# Mutations in a minibinder against an Echinicola DUF6265 family protein

Target, a DUF6265 family protein from Echinicola: MMKNTLLSILFILVSLFYSQAQEVILQEKGFEAAGAEIADLSWMVGYWKGPGLNGECDELWMPAQDNSMIGVFRYSEKGKLIFTEYMAIEEEKRKINLKVKHFSANFSPWEEKDHWVNFPLIKIEGQTAYFNGLTIQRSGDKMTIKLVMEHNGAYSVTTFEYDRFEL

Starting binder: EKKYDSSRNVALYGRLMQAFLEKLAALRAGSDDDDDDDDEELEEAFEEMREMMQKFQKEIEEEEEEEEE

Co-folded model of the target and the binder:
């Protein structure tokens, strides 16, 4: 009786830690991502708005075409545009990558013309996509994005909390 | 298996974004006027981000070169 109760408590604790560790996955070198198709991300399509970082965010994803999805993102503080992103998700031979370019409020780019910030896909489970360091999850008309941050050698996760809106 | 650190590239981006957000917070807290001075300080913050992005790109390219060997 007591031994089974202790194992049950340990299992619950391990499950809780595992659930938190699954919020964002950091891909280890030498591990192959699970193959996926761009259509497995169709649930991301739409217009999304909500709090993120230290302000207000919105994000638009277009339907897939030619093995890619195109998106845009805006970050604002107190009604003032701070930066934007142009985003693309591309599939080639069942490998998927999310890539981003950043632009200042006057739309000057941060990256050089041929450079992108890349988040390779690790796996998709239903309506949860685990990119390296970036997890996107939809539940009904809500979508969360969790992004790894780093401060003084310590990792943390920042969360964008979106609701779906019609344009 | 030469690099365990594909996650370091993600961490470097996270550090860069965290630093940028901290600079923005400092500008909002320390601003006496909300006029043209804020625009100049914000533009300086964007230039720092551009420089850090270029450094980030260089570090990724150096890691990729190590993998091609």
């Amino acid at each position: 009786m007591m031994k089974n109760t202790l194992l049950s408590i340990l299992f619950i604790l391990v499950s809780l830690f595992y659930s938190q560790a699954q919020e964002v996955i950091l891909q280890e070198k030498g591990f192959e991502a699970a193959g996926a198709e761009i259509a497995d991300l169709s649930w991301m399509v739409g217009y999304w708005k909500g709090p993120g970082l230290n302000g207000e965010c919105d994000e638009l994803w277009m339907p897939a075409q030619d093995n890619s999805m195109i998106g845009v993102f805006r970050y604002s503080e107190k009604g003032k545009l701070i930066f934007t992103e142009y985003m693309a998700i591309e599939e080639e031979k069942r490998k998927i990558n999310l890539k981003v370019k950043h632009f200042s409020a006057n739309f000057s780019p941060w990256e050089e013309k041929d450079h992108w910030v890349n988040f390779p896909l690790i796996k998709i489970e239903g309506q949860t996509a685990y990119f390296n360091g970036l997890t996107i999850q939809r539940s009904g008309d809500k979508m969360t994005i969790k992004l790894v941050m780093e401060h003084n050698g310590a990792y943390s996760v920042t969360t964008f909390e979106y609701d779906r809106f019609e344009l | 298996e030469k690099k365990y650190d594909s996650s370091r590239n993600v961490a470097l981006y996270g550090r860069l974004m965290q630093a940028f957000l901290e600079k923005l917070a400092a500008l909002r807290a320390g601003s006496d006027d909300d006029d043209d001075d804020d625009d100049e300080e914000l533009e300086e913050a964007f230039e720092e981000m551009r420089e850090m992005m270029q450094k980030f790109q260089k570090e990724i390219e150096e890691e990729e070169e190590e993998e091609e060997e």

All structures and effects described here are predicted, and none comes from measurement.

(1) With Gln57 to Phe, the binder is predicted to hold the target more tightly than its parent, the starting design. In the binder's second helix, Gln57 rests against target His115 alone, whereas Phe also reaches Glu111, Trp116 and Val117. The flat, nonpolar ring probably covers this partly aromatic patch better than an amide can. This mutant becomes the parent.

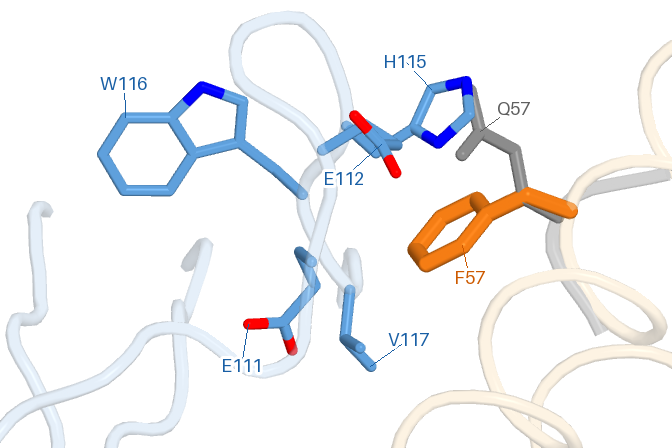
Gln57 to Phe, with the old side chain in gray, the new one in orange, and target Glu111, Glu112, His115, Trp116 and Val117 in blue. Only one of the repeated predictions is pictured each time, with dashes for its possible hydrogen bonds; the text follows the consensus of the predictions, so the two can differ.

(2) Due to Glu1 to Lys, Phe20 to Arg and Arg28 to Tyr, the predicted interaction is severely undermined. In the parent's first helix, Phe20 lies against target Ile82, Phe83 and Trp110, and Arg28 forms a salt bridge with target Glu77; Glu1 has no stable partner. The mutant cannot be placed reliably on the target. A charge entering the hydrophobic site of Phe20 is a plausible cause, though it is not isolated. The parent stays.

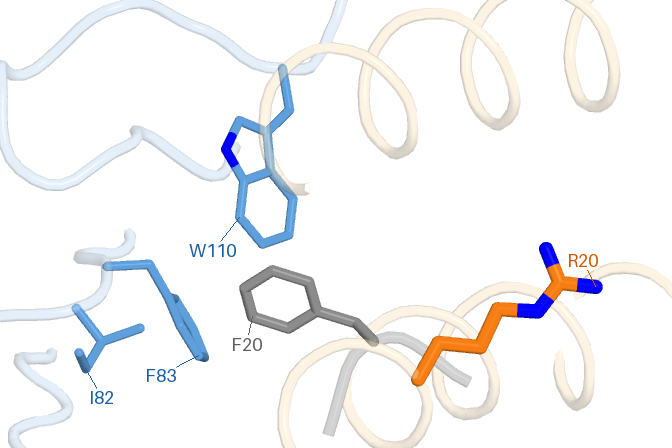
Phe20 to Arg, with the mutant overlaid on the parent's pose beside target Ile82, Phe83 and Trp110.

(3) The modeled complex suggests that Phe46 to Asn loosens binding. From the second helix, Phe46 contacts target Ile82, Ser104, Ala105 and Trp110. Asn keeps the Ser104 contact and hydrogen-bonds to Trp110, but leaves Ile82 and Ala105. In these surroundings, the new bond apparently does not repay the lost packing, and the parent is kept.

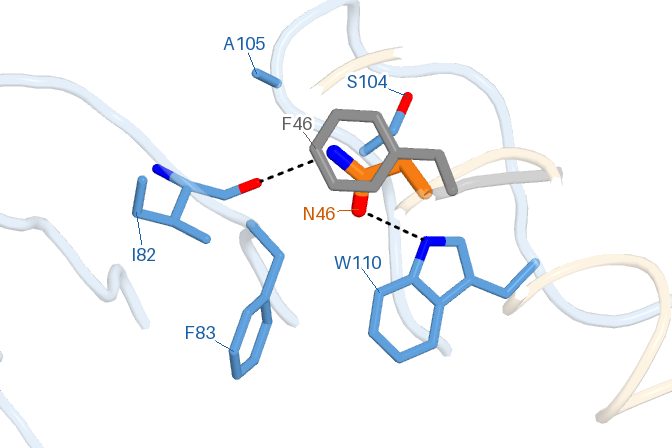
Phe46 to Asn, with target Ile82, Phe83, Ser104, Ala105 and Trp110.

(4) After Ala11 to Leu, the binder is expected to gain affinity. Ala11, in the first helix, meets only target Tyr155, while Leu extends to Leu26 and Val148 as well. The larger side chain likely fills hydrophobic space that a methyl group leaves open. This mutant is the new parent.

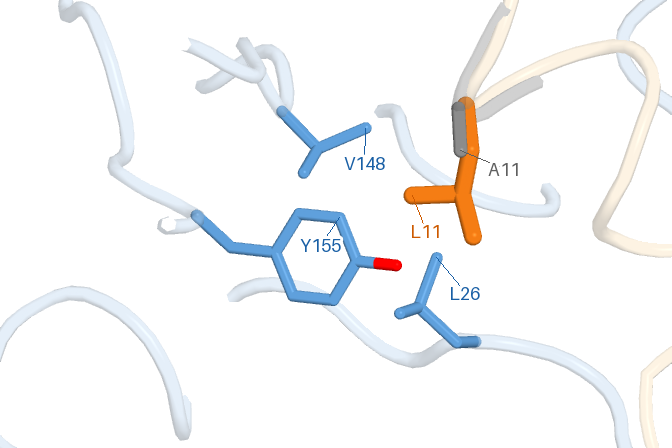
Ala11 to Leu, with target Leu26, Val148 and Tyr155.

(5) With Ser7 to Thr, Phe46 to Asn and Gln54 to Asn, predicted binding is on par with the parent, which stays. Thr7 preserves the serine's hydrogen bonds to target Asn132 and the Gln27 backbone. Asn46 again trades packing for a bond to target Trp110, and Asn54 loses the bond to target Glu112. New contacts, including a salt bridge from binder Arg50 to Glu112, may offset the cost at position 46.

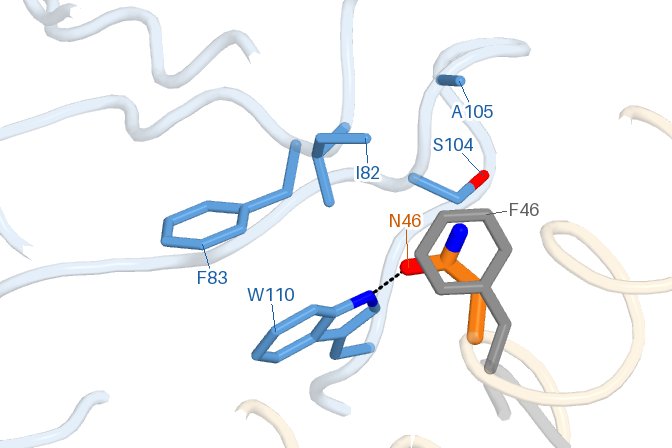
Phe46 to Asn in the triple mutant, beside target Ile82, Phe83, Ser104, Ala105 and Trp110.

(6) Glu1 to Gln leaves the computed interaction undisturbed and is not retained. In the current parent, this terminal residue makes a backbone hydrogen bond with target Lys29, whereas Gln has no lasting contact. A bond at a potentially mobile chain end probably contributes little.

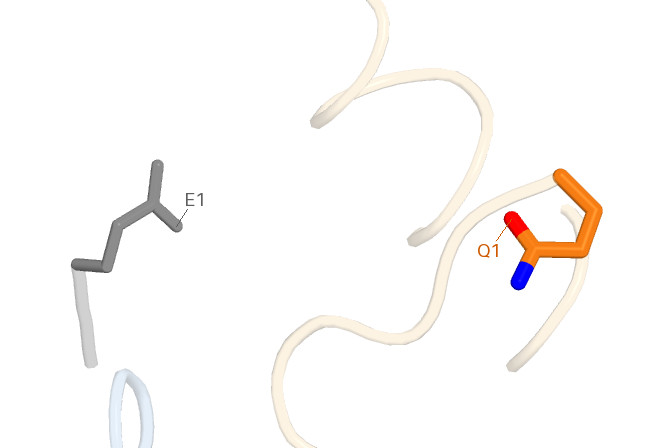
Glu1 to Gln, with the parent overlaid on the mutant's pose and no target residue near enough to draw.

(7) The model suggests that Gln54 to Asn alone does not change binding. The shorter amide gives up the hydrogen bond from the second helix to target Glu112 and only grazes that residue. The bond seems dispensable, perhaps because water can satisfy both partners. The parent keeps Gln54.

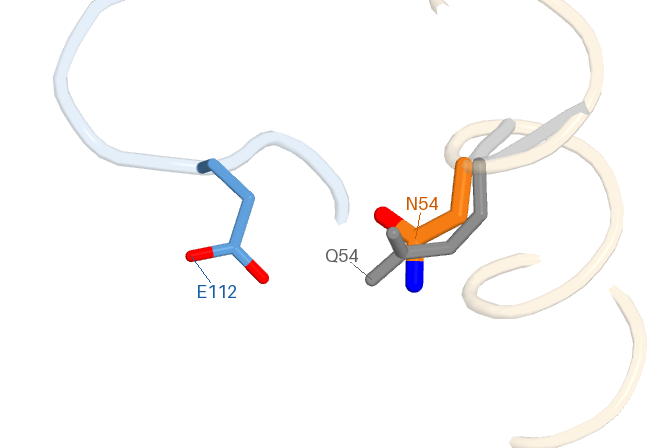
Gln54 to Asn, with target Glu112.

(8) After Leu24 to Glu, the binder is expected to lose affinity. Both side chains contact target Ile82 from the first helix, but Glu also brings a negative charge close to target Glu77. Repulsion and a poorer match to nonpolar Ile82 are the likely costs, although contacts also shift in the binder's N-terminal loop. Leu24 stays.

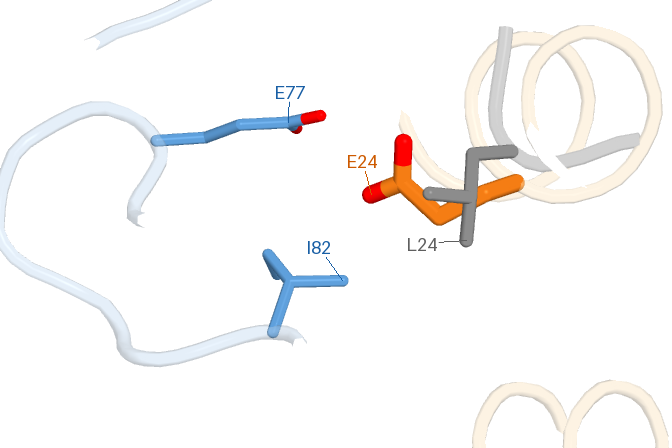
Leu24 to Glu, with target Glu77 and Ile82.

(9) With Lys3 to Asn, the binder is predicted to match the parent. In the N-terminal loop, Lys3 forms a salt bridge with target Glu28 and a backbone-to-backbone hydrogen bond with Lys29. Asn simply leans against Lys29, so neither polar link appears essential. The mutation is not carried forward.

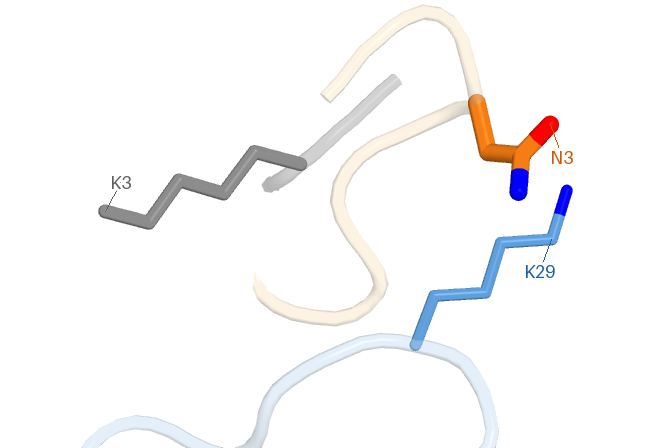
Lys3 to Asn near target Lys29, with the parent overlaid on the mutant's pose.

(10) Due to Met53 to Glu, the modeled interaction is greatly weakened. Met53, in the second helix, lies against target Glu111. Glu keeps that contact and adds a hydrogen bond to target His115, but binder Phe57 parts from Glu111 and some N-terminal loop contacts disappear. Confining a carboxylate near an acidic target residue probably costs far more than the bond returns. Met53 is kept.

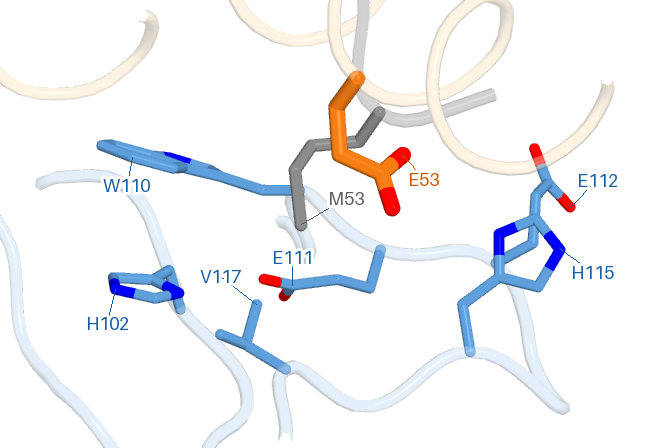
Met53 to Glu, with target His102, Trp110, Glu111, Glu112, His115 and Val117.

(11) The modeled complex indicates that Arg28 to Gln leaves binding about the same. Arg28 forms a salt bridge with target Glu77 but also sits near the positive charge of target Lys78. Gln scarcely reaches Glu77, so the losses of an attraction and a repulsion may cancel. The parent is unchanged.

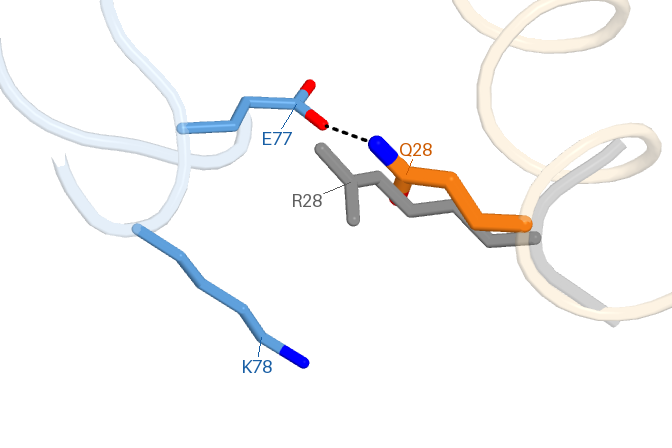
Arg28 to Gln, with target Glu77 and Lys78.

(12) After Lys3 to Ser, Arg28 to Lys and Gln54 to Val, affinity is expected to equal that of the parent. Ser3 lets go of target Glu28 and Lys29, Lys28 maintains the salt bridge to target Glu77, and Val54 only brushes target Glu112. This agrees with the tolerance of single mutations at all three positions. None is adopted.

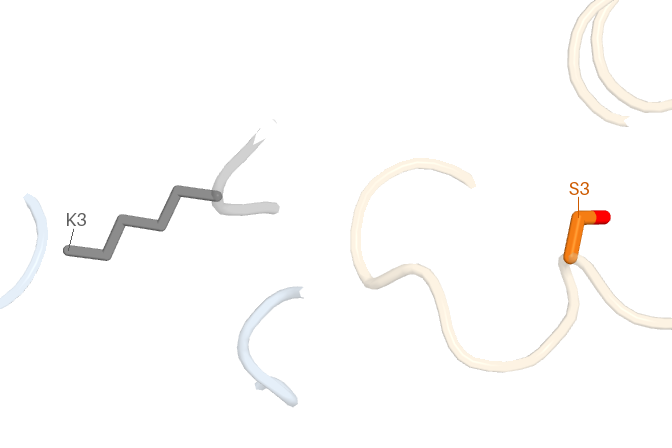
Lys3 to Ser, with the parent overlaid on the mutant's pose and no target residue within drawing range.

(13) With Val10 to Arg, the binder is predicted to be looser than the parent. Val10, in the first helix, nestles against target Phe119, Asn132 and Gly133. Arg leaves Gly133, reaches target Leu26 and bonds to the Asn118 backbone. Meanwhile, binder Ser7 loses its hydrogen bond to Asn132, and Leu11 separates from target Val148. The long, charged side chain seems to unsettle its neighbors, and Val10 stays.

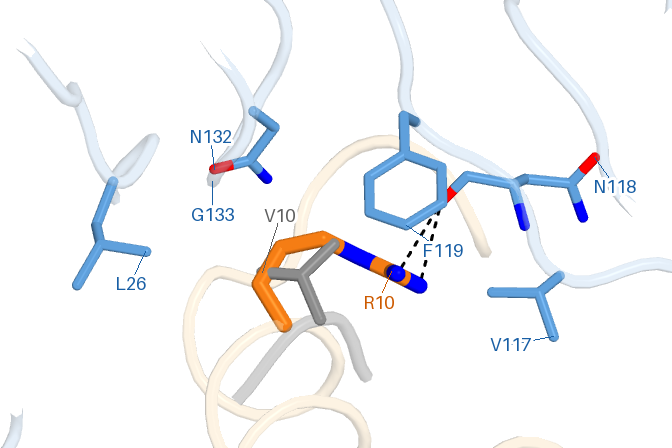
Val10 to Arg, with target Leu26, Val117, Asn118, Phe119, Asn132 and Gly133.

(14) Due to Glu41 to Ala, Leu42 to Val and Phe46 to Asn, all in the second helix, the predicted interaction is reinforced. Position 41 has no persistent target contact in either form. Val42 keeps the contact with target Ile82 and adds Lys80. Asn46 now hydrogen-bonds to target Ser104 and the Ile82 backbone as well as Trp110. A smaller neighbor at 42 may let the amide settle into bonds it lacks in mutants 3 and 5, but no single mutation can be credited. All three pass into the new parent.

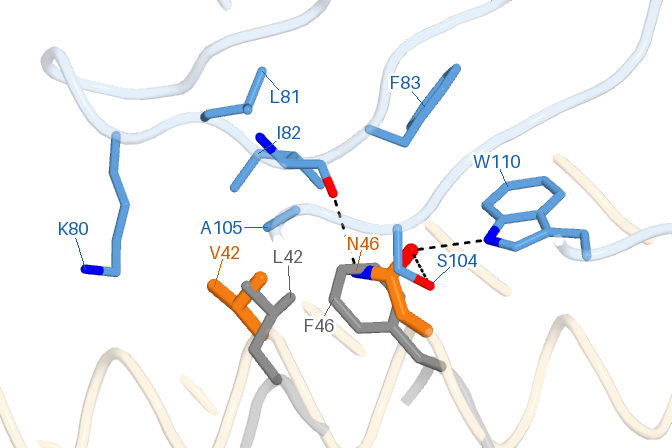
Phe46 to Asn and Leu42 to Val, with target residues including Lys80, Ile82, Ser104 and Trp110.

(15) The model suggests that Val10 to Phe, Phe57 to Asn and Glu61 to Asn together loosen binding sharply. Phe10 adds a contact with target Leu26, but binder Leu11 loses its own, and Ser7 loses its hydrogen bonds to target Gln27 and Asn132. Asn57 retains only target His115, now with a hydrogen bond, while Asn61 drops the bond that Glu61 makes to it. Crowding at 10 and removal of the ring at 57 may both contribute. The parent stands.

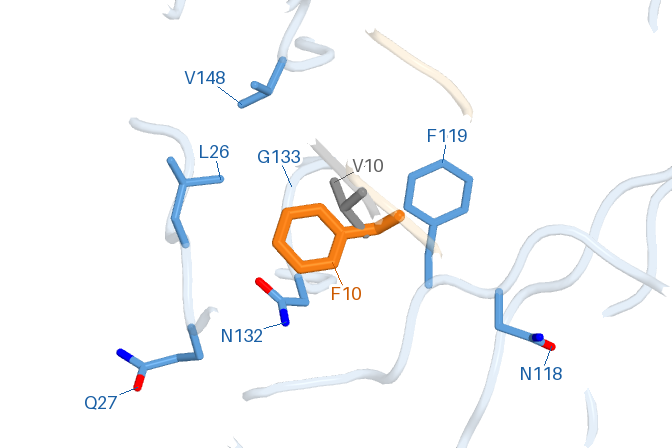
Val10 to Phe, with target residues including Leu26, Phe119, Asn132 and Gly133.

(16) After Lys3 to Asp, Arg15 to Lys and Asp36 to Ala, the binder is expected to show parity with the parent, which is retained. Asp3 loses the salt bridge to target Glu28 and only skims Lys29, Gly30 and Phe31. Lys15 contacts target Glu150 as Arg does, and position 36 has no regular partner before or after. Even charge reversal at position 3 appears tolerated.

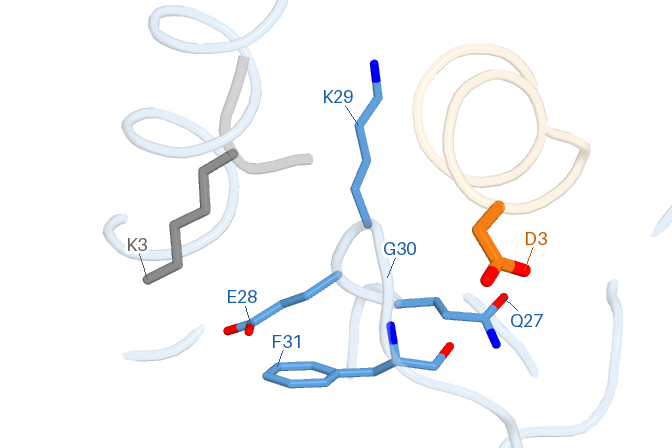
Lys3 to Asp near target Gln27 through Phe31, with the parent overlaid on the mutant's pose.

(17) With Gly14 to Trp, computed binding is level with the parent. Gly14, in the first helix, hardly meets the target, whereas Trp lies against target Phe119, Leu147 and Met149. However, binder Val10, Leu11 and Tyr13 lose contact with target Gly133, Val148 and Leu147, respectively. The ring seems to gain its packing at their expense, and Gly14 is kept.

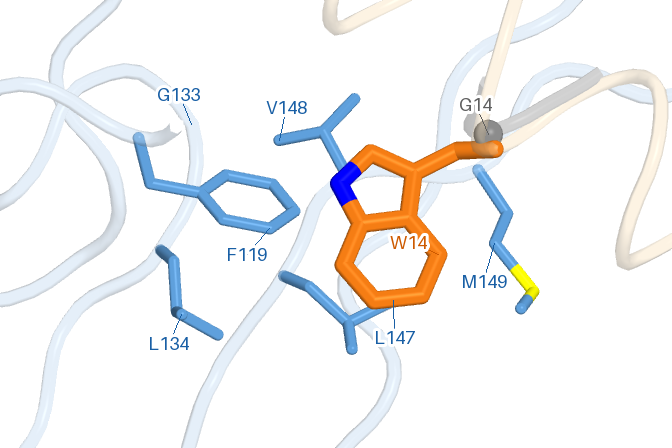
Gly14 to Trp, with target Phe119, Gly133, Leu134, Leu147, Val148 and Met149.

(18) Due to Ser7 to His, Gln18 to His and Asp38 to Pro, the predicted interaction is strongly undermined. His7 keeps a backbone link to target Gln27 but loses the bond to Asn132, while His18 gains one to target His151. Pro38 leaves target Lys80, as do binder Asp39 and Val42, and Asn46 loses its bond to target Ser104. Proline lacks a backbone amide hydrogen and may distort the second helix, though its effect is not isolated. The parent stays.

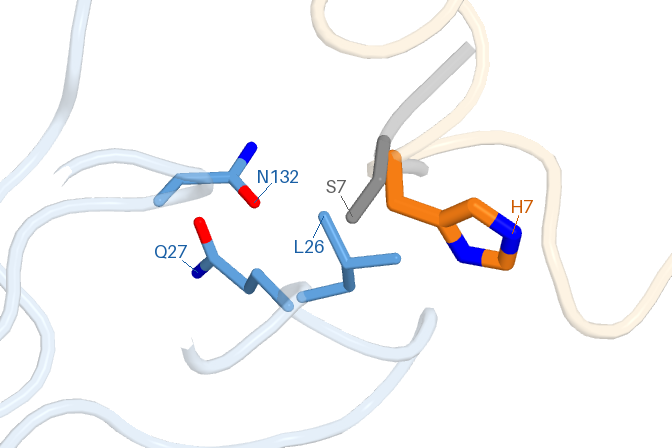
Ser7 to His, with target Leu26, Gln27 and Asn132.

(19) The modeled complex suggests that Arg15 to Lys alone does not alter binding. Either side chain reaches from the first helix to target Glu150, so the two long, positive residues appear interchangeable here. Arg15 is retained.

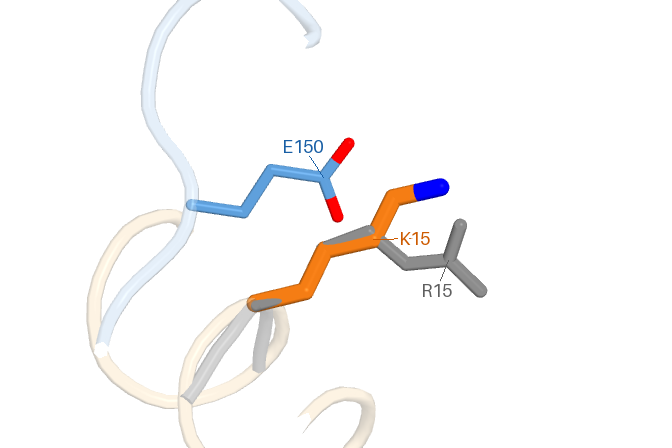
Arg15 to Lys, with target Glu150.

The best design overall is mutant 14, which carries Ala11 to Leu, Glu41 to Ala, Leu42 to Val, Phe46 to Asn and Gln57 to Phe. It is predicted to bind far better than the starting design, and its interface is modeled with confidence.

Final binder: EKKYDSSRNVLLYGRLMQAFLEKLAALRAGSDDDDDDDDEAVEEANEEMREMMQKFFKEIEEEEEEEEE

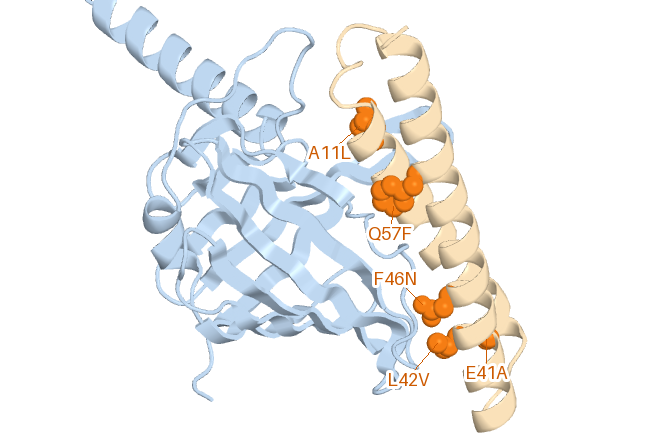
The final complex, with the target in pale blue, the binder in pale orange and side chains that differ from the start as orange spheres.

The predictions favor a largely hydrophobic face spread over both binder helices. Leu at 11 suits target Leu26, Val148 and Tyr155, and an aromatic ring at 57 suits target His115 through Val117. Nonpolar residues appear preferred at 24, against target Ile82, and at 53, beside target Trp110 and Glu111. The same probably holds for Phe20, which is changed only in combination. Binder Tyr13, Met17, Leu21 and Met49 complete this face but are untested.

Position 10 seems to want a compact side chain such as Val, and position 7 a small hydroxyl-bearing one, Ser or Thr, that bonds to target Gln27 and Asn132. Position 46 depends on context: Asn alone is less favorable than Phe, yet the combination with Ala41 and Val42, in which it makes further hydrogen bonds, is favored. Positions 1, 3, 15, 28 and 54 tolerate at least some substitution.

The predictions argue against acidic side chains at 24 and 53, near target Glu77 and Glu111, and against bulk at 10. Less certainly, they disfavor charge at 20 and proline at 38. A larger side chain appears most useful where it adds packing without displacing its neighbors from the target.